User: How can an antibody grip a helical surface where leucines and aromatic rings lie among charged side chains? My target is Fusarium Mediator of RNA polymerase II transcription subunit 21.

Target: MAPFMDLYNQILSLLIQLRRSIKETKRTYPGAFNRNPDDRSGTIIPTPTEMAALVEHMLQVGPLVDALVIIATEDWDRRLAQDHRRQFLLLQEEVLQMLQDLKKLESTNQGNDGPSAGTVD

Starting Fv: VH: EVQLVQSGAEVKKPGSSVKVSCKASGGTSDEITISWVRQAPGQGLEWMGGIMPALGSTNYAQKFQGRVTITADESTSTAYMELSSLRSEDTAVYYCARVERVDGNFYIESWGQGTLVTVSS VL: NFMLTQPHSVSESPGKTVTISCTRSSGNDKSAPIYWYQQRPGSAPTTVIYRDTNLPSGVPDRFSGSIDSSSNSASLTISGLKTEDEADYYCQSQDVSLNSEVFGGGTKLTVL

Co-folded model of the target and the binder:
């Protein structure tokens, strides 16, 4: 068993977990990430703890992908490492977009009456 | 053991499209890939493409790029393969196959029963 | 293009040993693993070897896989041949440059 495949499988598990967390967060808070412009009801947003956990998860994976690329000595292993890197970059962009969407909601709520539009669990 | 059950045989006209389903039961790993492989009458096996449902990532054989679309629905454990612009040479049995990772290795754990698609005028 | 070449057919008597070769075309990634599938007439394929030499649960240990890096080839060996071993056998590997799966052309094994 090569150390490469152990690390590859570790990263794969983290990518799957991260992607599922992103999907679950978007499903739980649809108004936060795909807001209907005509909806003026309060928007429920993720808690700071939920978002910090997502960001921490995302930040765990990058150095592991870099390590995987470094230890890839065969062409097939390098391809596998690049596949993980590509998937990580897609998920990273998605998390960064979610953070940007929340920042826009905070600006909108501060500009509107009633800061309690987002009741948070 | 994982079981893969595919949709029934289809007869199609040239220029049309076909969508074959592949429903999985009994699987426990998040780290699976569903591959699609076809076999023309009297011919060998030909890989068409695959999907890792947990990541939503797809990969297509160059021969089928632009004509094949592979999707998955995790909530129903079902993968789909759609082949467009059908020609008579697309007449084949279409198989789905489940690739699973165990202890740092991965292999095809099971194959579907096959779906005959006949393209004729 | 990446190709896996197999003999078209092999035959041998019950109780004997047969070896089926699978040769990668030149310039291919030799590190990609080799898989072997058995397909009986009218049936879907089943896996008999994964990652070069490994036997899935339920596959008889008279099946074995091997790699010969010097000839850029893999082999499936079946000892103690039985009539139920009569089938088509396919090797499979991956093309690194195209990120795709490639099957050999298949070998028809006739027993007796």
């Amino acid at each position: 068993m090569a150390p490469f495949m152990d690390l590859y499988n570790q990263i794969l598990s983290l990518l799957i977990q991260l992607r599922r967390s992103i999907k679950e967060t978007k499903r739980t808070y649809p108004g936060a990430f795909n807001r209907n412009p005509d909806d003026r009801s309060g928007t429920i947003i993720p808690t700071p703890t939920e978002m910090a956990a997502l960001v921490e998860h995302m930040l765990q994976v990058g150095p592991l992908v870099d390590a995987l690329v470094i230890i890839a000595t065969e062409d097939w292993d390098r391809r596998l490492a690049q596949d993980h890197r590509r998937q990580f970059l897609l998920l990273q962009e998605e998390v960064l977009q979610m953070l940007q969407d929340l920042k826009k909601l905070e600006s909108t709520n501060q500009g509107n009456d009633g800061p309690s539009a987002g009741t948070v669990d | 053991e994982v079981q893969l059950v595919q949709s029934g045989a289809e007869v199609k006209k040239p220029g049309s499209s076909v969508k074959v389903s592949c429903k999985a039961s009994g699987g426990t790993s998040d780290e699976i890939t569903i591959s699609w492989v076809r076999q023309a009458p009297g011919q060998g096996l030909e890989w068409m493409g695959g999907i890792m449902p947990a990541l939503g990532s797809t990969n297509y054989a160059q021969k089928f790029q632009g004509r094949v679309t592979i999707t998955a629905d995790e909530s129903t454990s079902t993968a789909y393969m759609e082949l467009s612009s059908l020609r008579s040479e697309d007449t084949a049995v279409y198989y789905c196959a489940r690739v699973e990772r165990v202890d740092g290795n991965f292999y095809i754990e099971s194959w579907g029963q096959g779906t005959l698609v006949t393209v004729s005028s | 293009n990446f190709m896996l070449t197999q003999p078209h057919s092999v035959s041998e008597s019950p109780g004997k040993t047969v070896t089926i070769s699978c040769t990668r075309s030149s310039g291919n990634d030799k590190s990609a693993p080799i898989y072997w599938y058995q397909q009986r007439p009218g049936s879907a394929p089943t896996t008999v070897i994964y990652r070069d030499t490994n036997l899935p649960s339920g596959v008889p240990d008279r099946f074995s896989g091997s790699i010969d890096s010097s000839s850029n080839s893999a082999s499936l060996t079946i000892s103690g041949l039985k009539t139920e071993d009569e089938a088509d056998y396919y090797c499979q590997s991956q093309d690194v440059s195209l990120n795709s799966e490639v099957f050999g052309g298949g070998t028809k094994l006739t027993v007796l």

Expert: It must cover the greasy groups while leaving the charges paired or in water. The structures and outcomes here are computed predictions, plausible but unmeasured. H: and L: mark the binder's heavy and light chains, target residues have no prefix, and numbering is sequential along each chain. Each round is compared with the parent sequence, the best design so far.

User: Tell me whether H:R101K with L:D29G affects binding.

Expert: It seems to: predicted binding weakens. In the parent, H:R101 in CDR-H3 rests against N9, and L:D29 in CDR-L1 grazes D75 and W76. The variant cannot be placed reliably, so the cause is unclear.

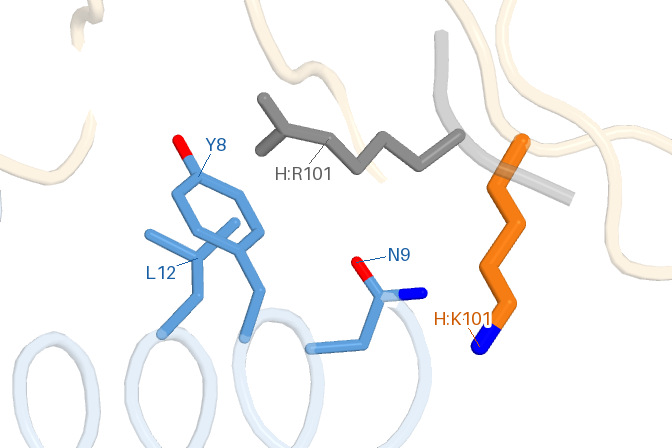
H:R101K, overlaid on the parent's pose near Y8, N9 and L12, with the old side chain gray, the new orange and target residues blue. Here and below, any dashes link polar atoms that lie close in one sampled model; some don't hold up in repeat predictions, and the text doesn't count them.

User: Describe the change in predicted affinity from L:S31H with L:V96Y.

Expert: Predicted affinity falls. L:S31 originally meets E74, while L:V96 in CDR-L3 lies against W76 and R79. Two bulky rings may crowd this patch, but no dependable structure confirms that.

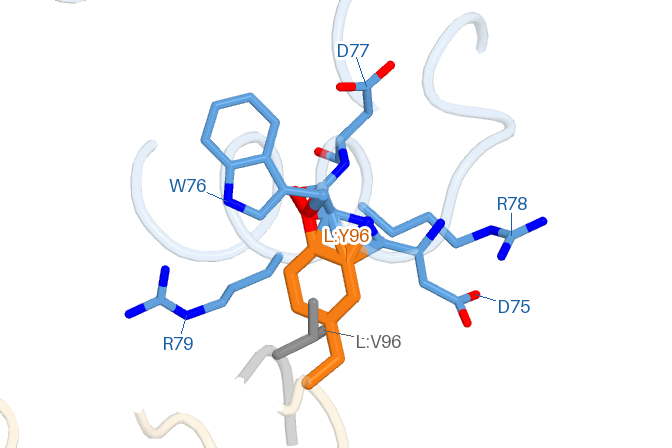
L:V96Y beside target residues D75 through R79.

User: What do H:R101L and H:G104F do to the strength of the complex?

Expert: They are predicted to weaken it. H:G104 only brushes M5 and N9, and replacing glycine could restrict the loop's shape. The new contacts are uncertain, and neither substitution can be blamed alone.

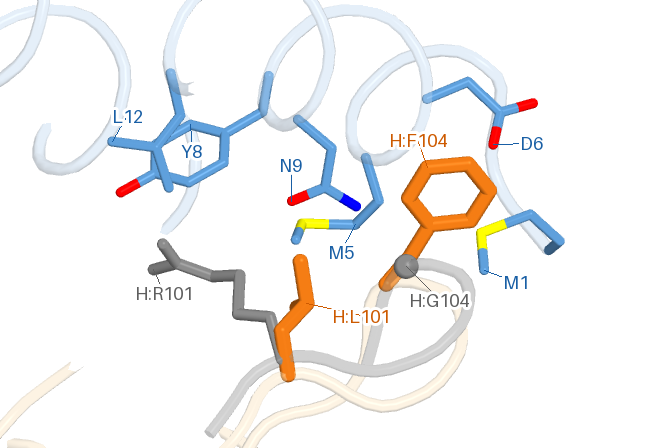
H:R101L and H:G104F, overlaid on the parent's pose near M5, Y8 and N9.

User: Do H:S57A and L:V96L make this a weaker binder?

Expert: Not weaker, just about equivalent in the prediction, so the parent stays. H:S57 in CDR-H2 hardly reaches Q87, and leucine keeps L:96 hydrophobic. Both changes are mild, though their contacts remain unresolved.

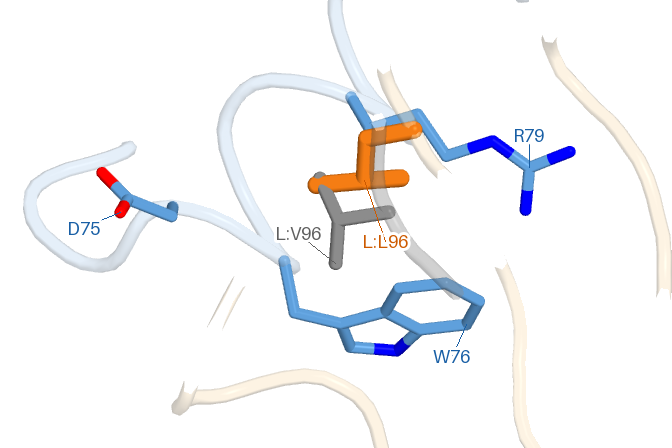
L:V96L near D75, W76 and R79.

User: State how H:G104K with L:V96L alters the interaction.

Expert: The modelled interaction is greatly enhanced, and both substitutions enter the parent sequence. Where glycine offered little, H:K104 lies against M5, W76 and L80, makes a backbone hydrogen bond to W76 and forms a salt bridge with D77. Lysine's hydrocarbon stem and charged tip plausibly suit a greasy patch with an acidic rim, although it is never tested alone.

L:L96 keeps W76 but loses R79. Elsewhere, H:S57 settles against Q87, while packing of H:M52 with L12 and H:L55 with R19 disappears.

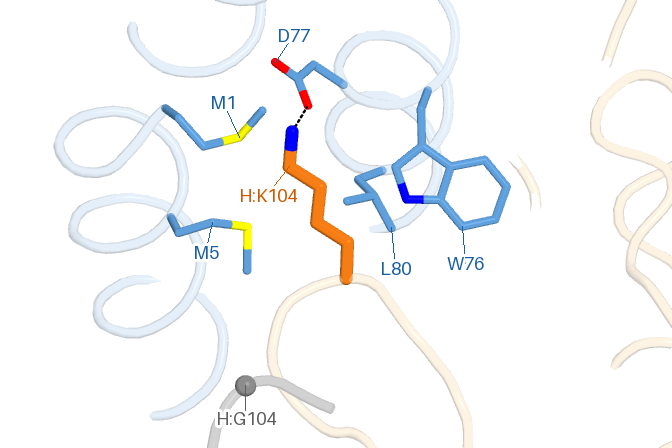
H:G104K near M5, W76, D77 and L80, with the old binder overlaid on the new pose.

User: Are H:E31D, H:S57G and L:L96S likely to strengthen binding?

Expert: No, they are expected to weaken it greatly. All three shorten side chains that touch the target, at L12, Q87 and W76 respectively. Lost packing is a reasonable guess, but the variant has no trustworthy pose.

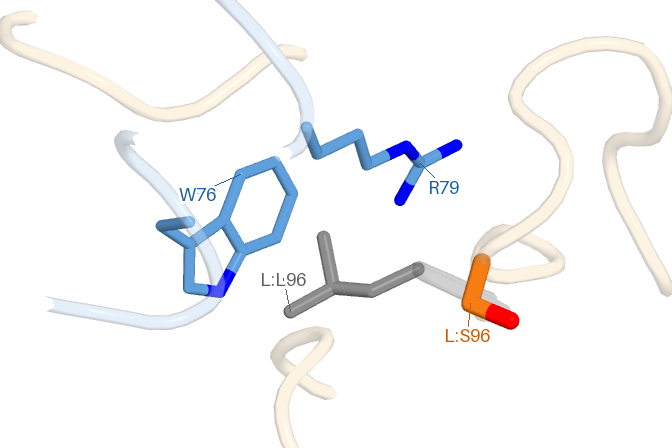
L:L96S beside W76 and R79.

User: Tell me whether H:E31R, H:N105F and L:Q94E affect binding.

Expert: They seem to: predicted binding improves, and all three carry forward. H:R31 in CDR-H1 retains L12 and adds a hydrogen bond to S13. H:F105 reaches W76, where asparagine had no lasting contact, and L:E94 stays against that ring. H:R101 loses a hydrogen bond to N9. The added aromatic packing and polar contact may outweigh that loss, but the credit cannot be divided.

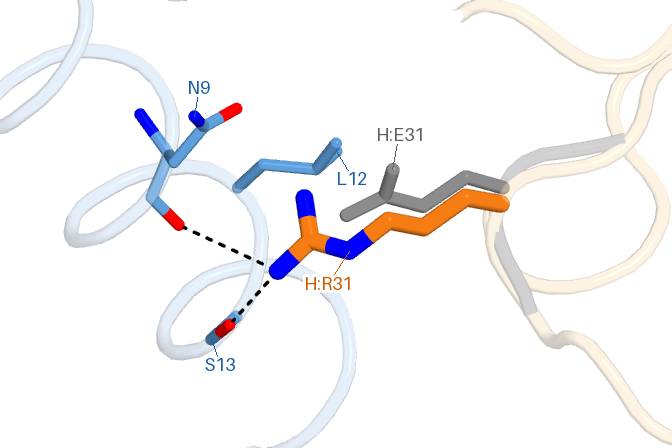
H:E31R with N9, L12 and S13.

User: Describe the change in predicted affinity from H:D30I, H:K104R and L:A32L.

Expert: Predicted affinity falls. H:D30 trades its salt bridge with R20 for a glancing touch on I16. H:R104 preserves lysine's contacts, and L:32 still meets W76. The missing salt bridge may matter, as may L:D29 now sitting close to the similarly charged D75.

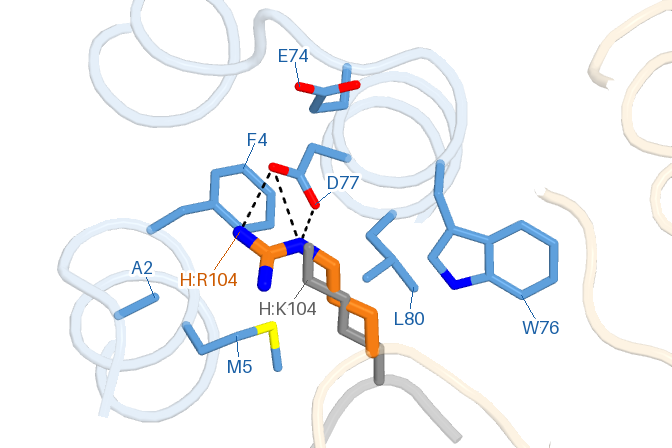
H:K104R among M5, E74, W76, D77 and L80.

User: What does H:S57M do to the strength of the complex?

Expert: Nothing notable is predicted, so serine stays. Methionine leans on R86 instead of Q87, H:L55 picks up Q87 through packing and a backbone hydrogen bond, and L:L96 reaches D75. These extra contacts bring no evident benefit.

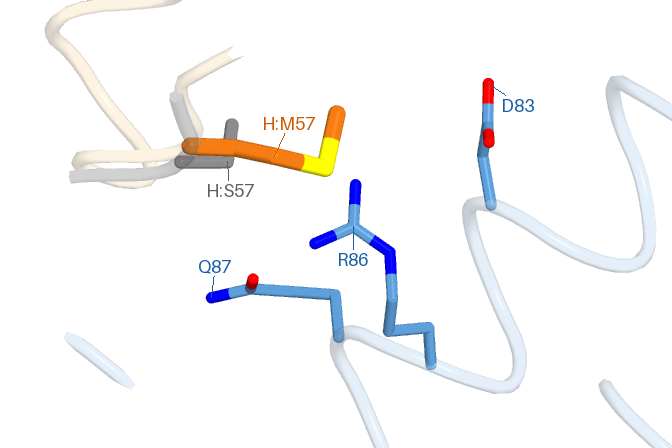
H:S57M near D83, R86 and Q87.

User: Do H:S57H and H:D103G make this a weaker binder?

Expert: Yes, a weaker one by prediction. Histidine keeps Q87 and hydrogen-bonds to R86, H:L55 also gains Q87, and H:103 skims M5 before and after. The contacts don't explain the decline, though glycine might loosen CDR-H3.

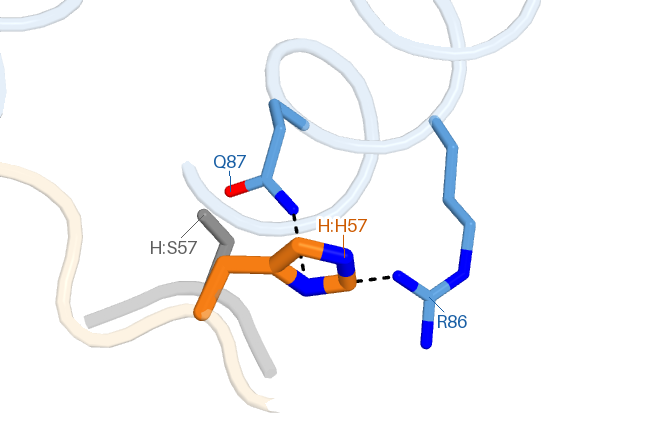
H:S57H beside R86 and Q87.

User: State how H:P53E, L:L96N and L:N99Q alter the interaction.

Expert: The computed interaction is diminished. H:53 keeps its backbone hydrogen bond to R19, and L:96 still touches W76 and R79. L:Q99 turns a marginal contact with D83 into a hydrogen bond, and H:K104 adds packing against D77, but H:S57 loses Q87. Giving up proline's rigidity or leucine's hydrophobic cover could be the cost.

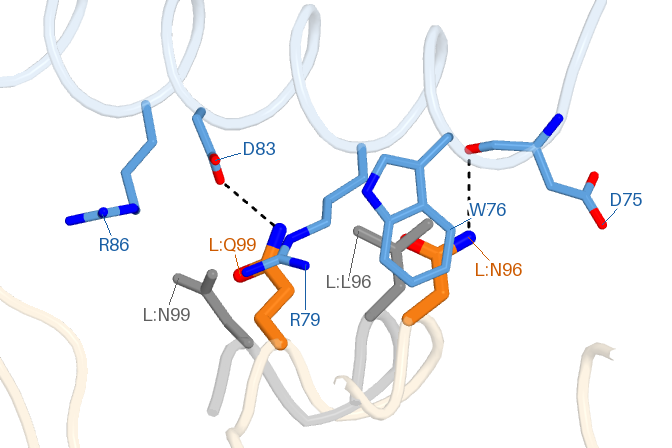
L:L96N and L:N99Q near W76, R79 and D83.

User: Is H:R101L alone likely to strengthen binding?

Expert: Yes, stronger binding is predicted, and it joins the parent sequence. Arginine has no stable partner by now, whereas leucine nestles against Y8. H:F106 also gains W76 and R79, and L:E94 gains R79. A compact hydrophobe probably suits this spot better than an unpaired charge. Its earlier setback came alongside H:G104F and in a different parent.

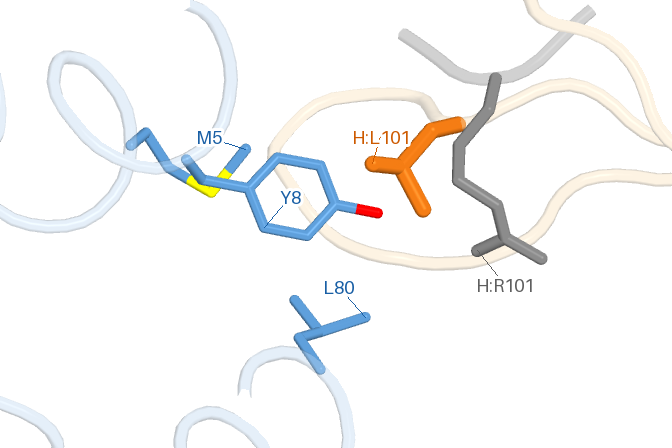
H:R101L with M5, Y8 and L80.

User: Tell me whether H:P53N, H:L101Y and L:D29I affect binding.

Expert: They seem to: predicted binding weakens sharply. Removing L:D29 should ease repulsion from D75, but the other substitutions replace the proline whose backbone bonds to R19 and the leucine against Y8. Tyrosine may be too large there, though without a reliable pose that is conjecture.

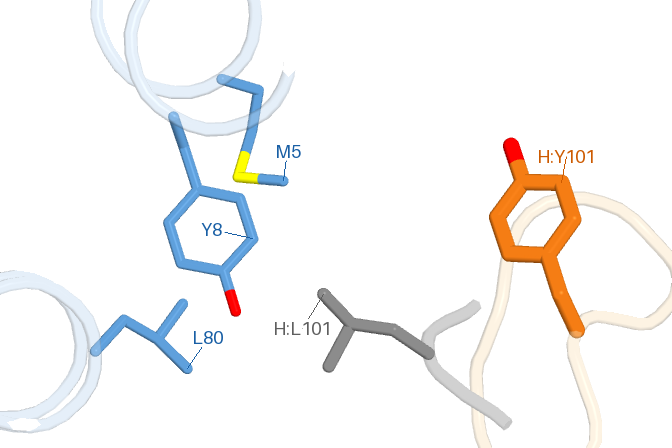
H:L101Y, overlaid on the parent's pose near M5, Y8 and L80.

User: Describe the change in predicted affinity from L:A32S.

Expert: Predicted affinity holds steady, and alanine stays. Its packing against W76 fades to a light touch with serine, and L:N99 loses a hydrogen bond to D83. H:L55 gains L12, perhaps compensating.

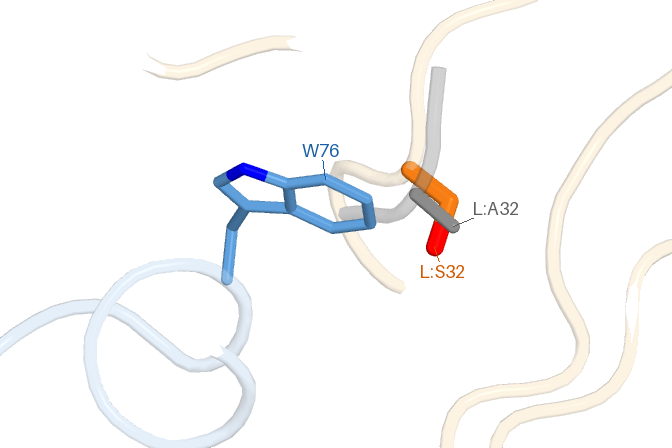
L:A32S beside W76.

User: Which design comes out best, and what does this target want?

Expert: The best carries H:E31R, H:R101L, H:G104K, H:N105F, L:Q94E and L:V96L. It is predicted to bind far better than the start, with a confidently modelled interface.

Final Fv: VH: EVQLVQSGAEVKKPGSSVKVSCKASGGTSDRITISWVRQAPGQGLEWMGGIMPALGSTNYAQKFQGRVTITADESTSTAYMELSSLRSEDTAVYYCARVELVDKFFYIESWGQGTLVTVSS VL: NFMLTQPHSVSESPGKTVTISCTRSSGNDKSAPIYWYQQRPGSAPTTVIYRDTNLPSGVPDRFSGSIDSSSNSASLTISGLKTEDEADYYCQSEDLSLNSEVFGGGTKLTVL

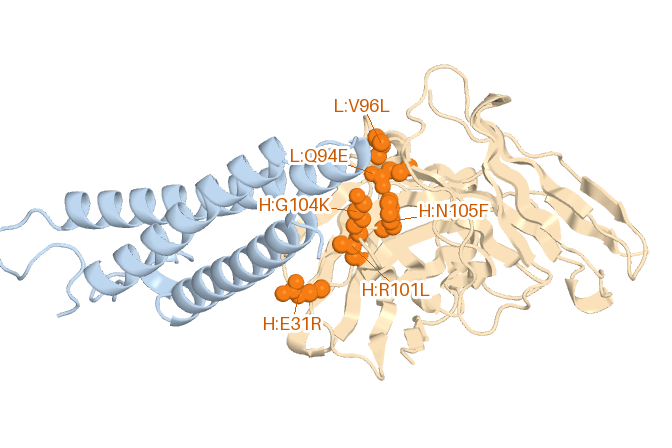
The final complex, with the target pale blue, the binder pale orange and substituted side chains as orange spheres.

The predictions favor surrounding W76 with hydrophobic side chains, notably H:F105, H:F106, L:P33 and L:L96, and setting leucine at H:101 against Y8. At H:104 they favor a long, positive side chain that crosses M5 and W76 to reach E74 and D77.

Complementary charges border this core: H:D30 pairs with R20, H:E74 with R19 and K23, and L:E94 with R79. H:R31 bonds to S13, while CDR-H2 covers L15 and I16 and offers backbone hydrogen bonds to R19.

The predictions discourage small polar residues or tyrosine at L:96, tyrosine at H:101, and replacing H:P53 or H:D30, though each warning comes from combined substitutions. Enlarging H:S57 offers no predicted gain.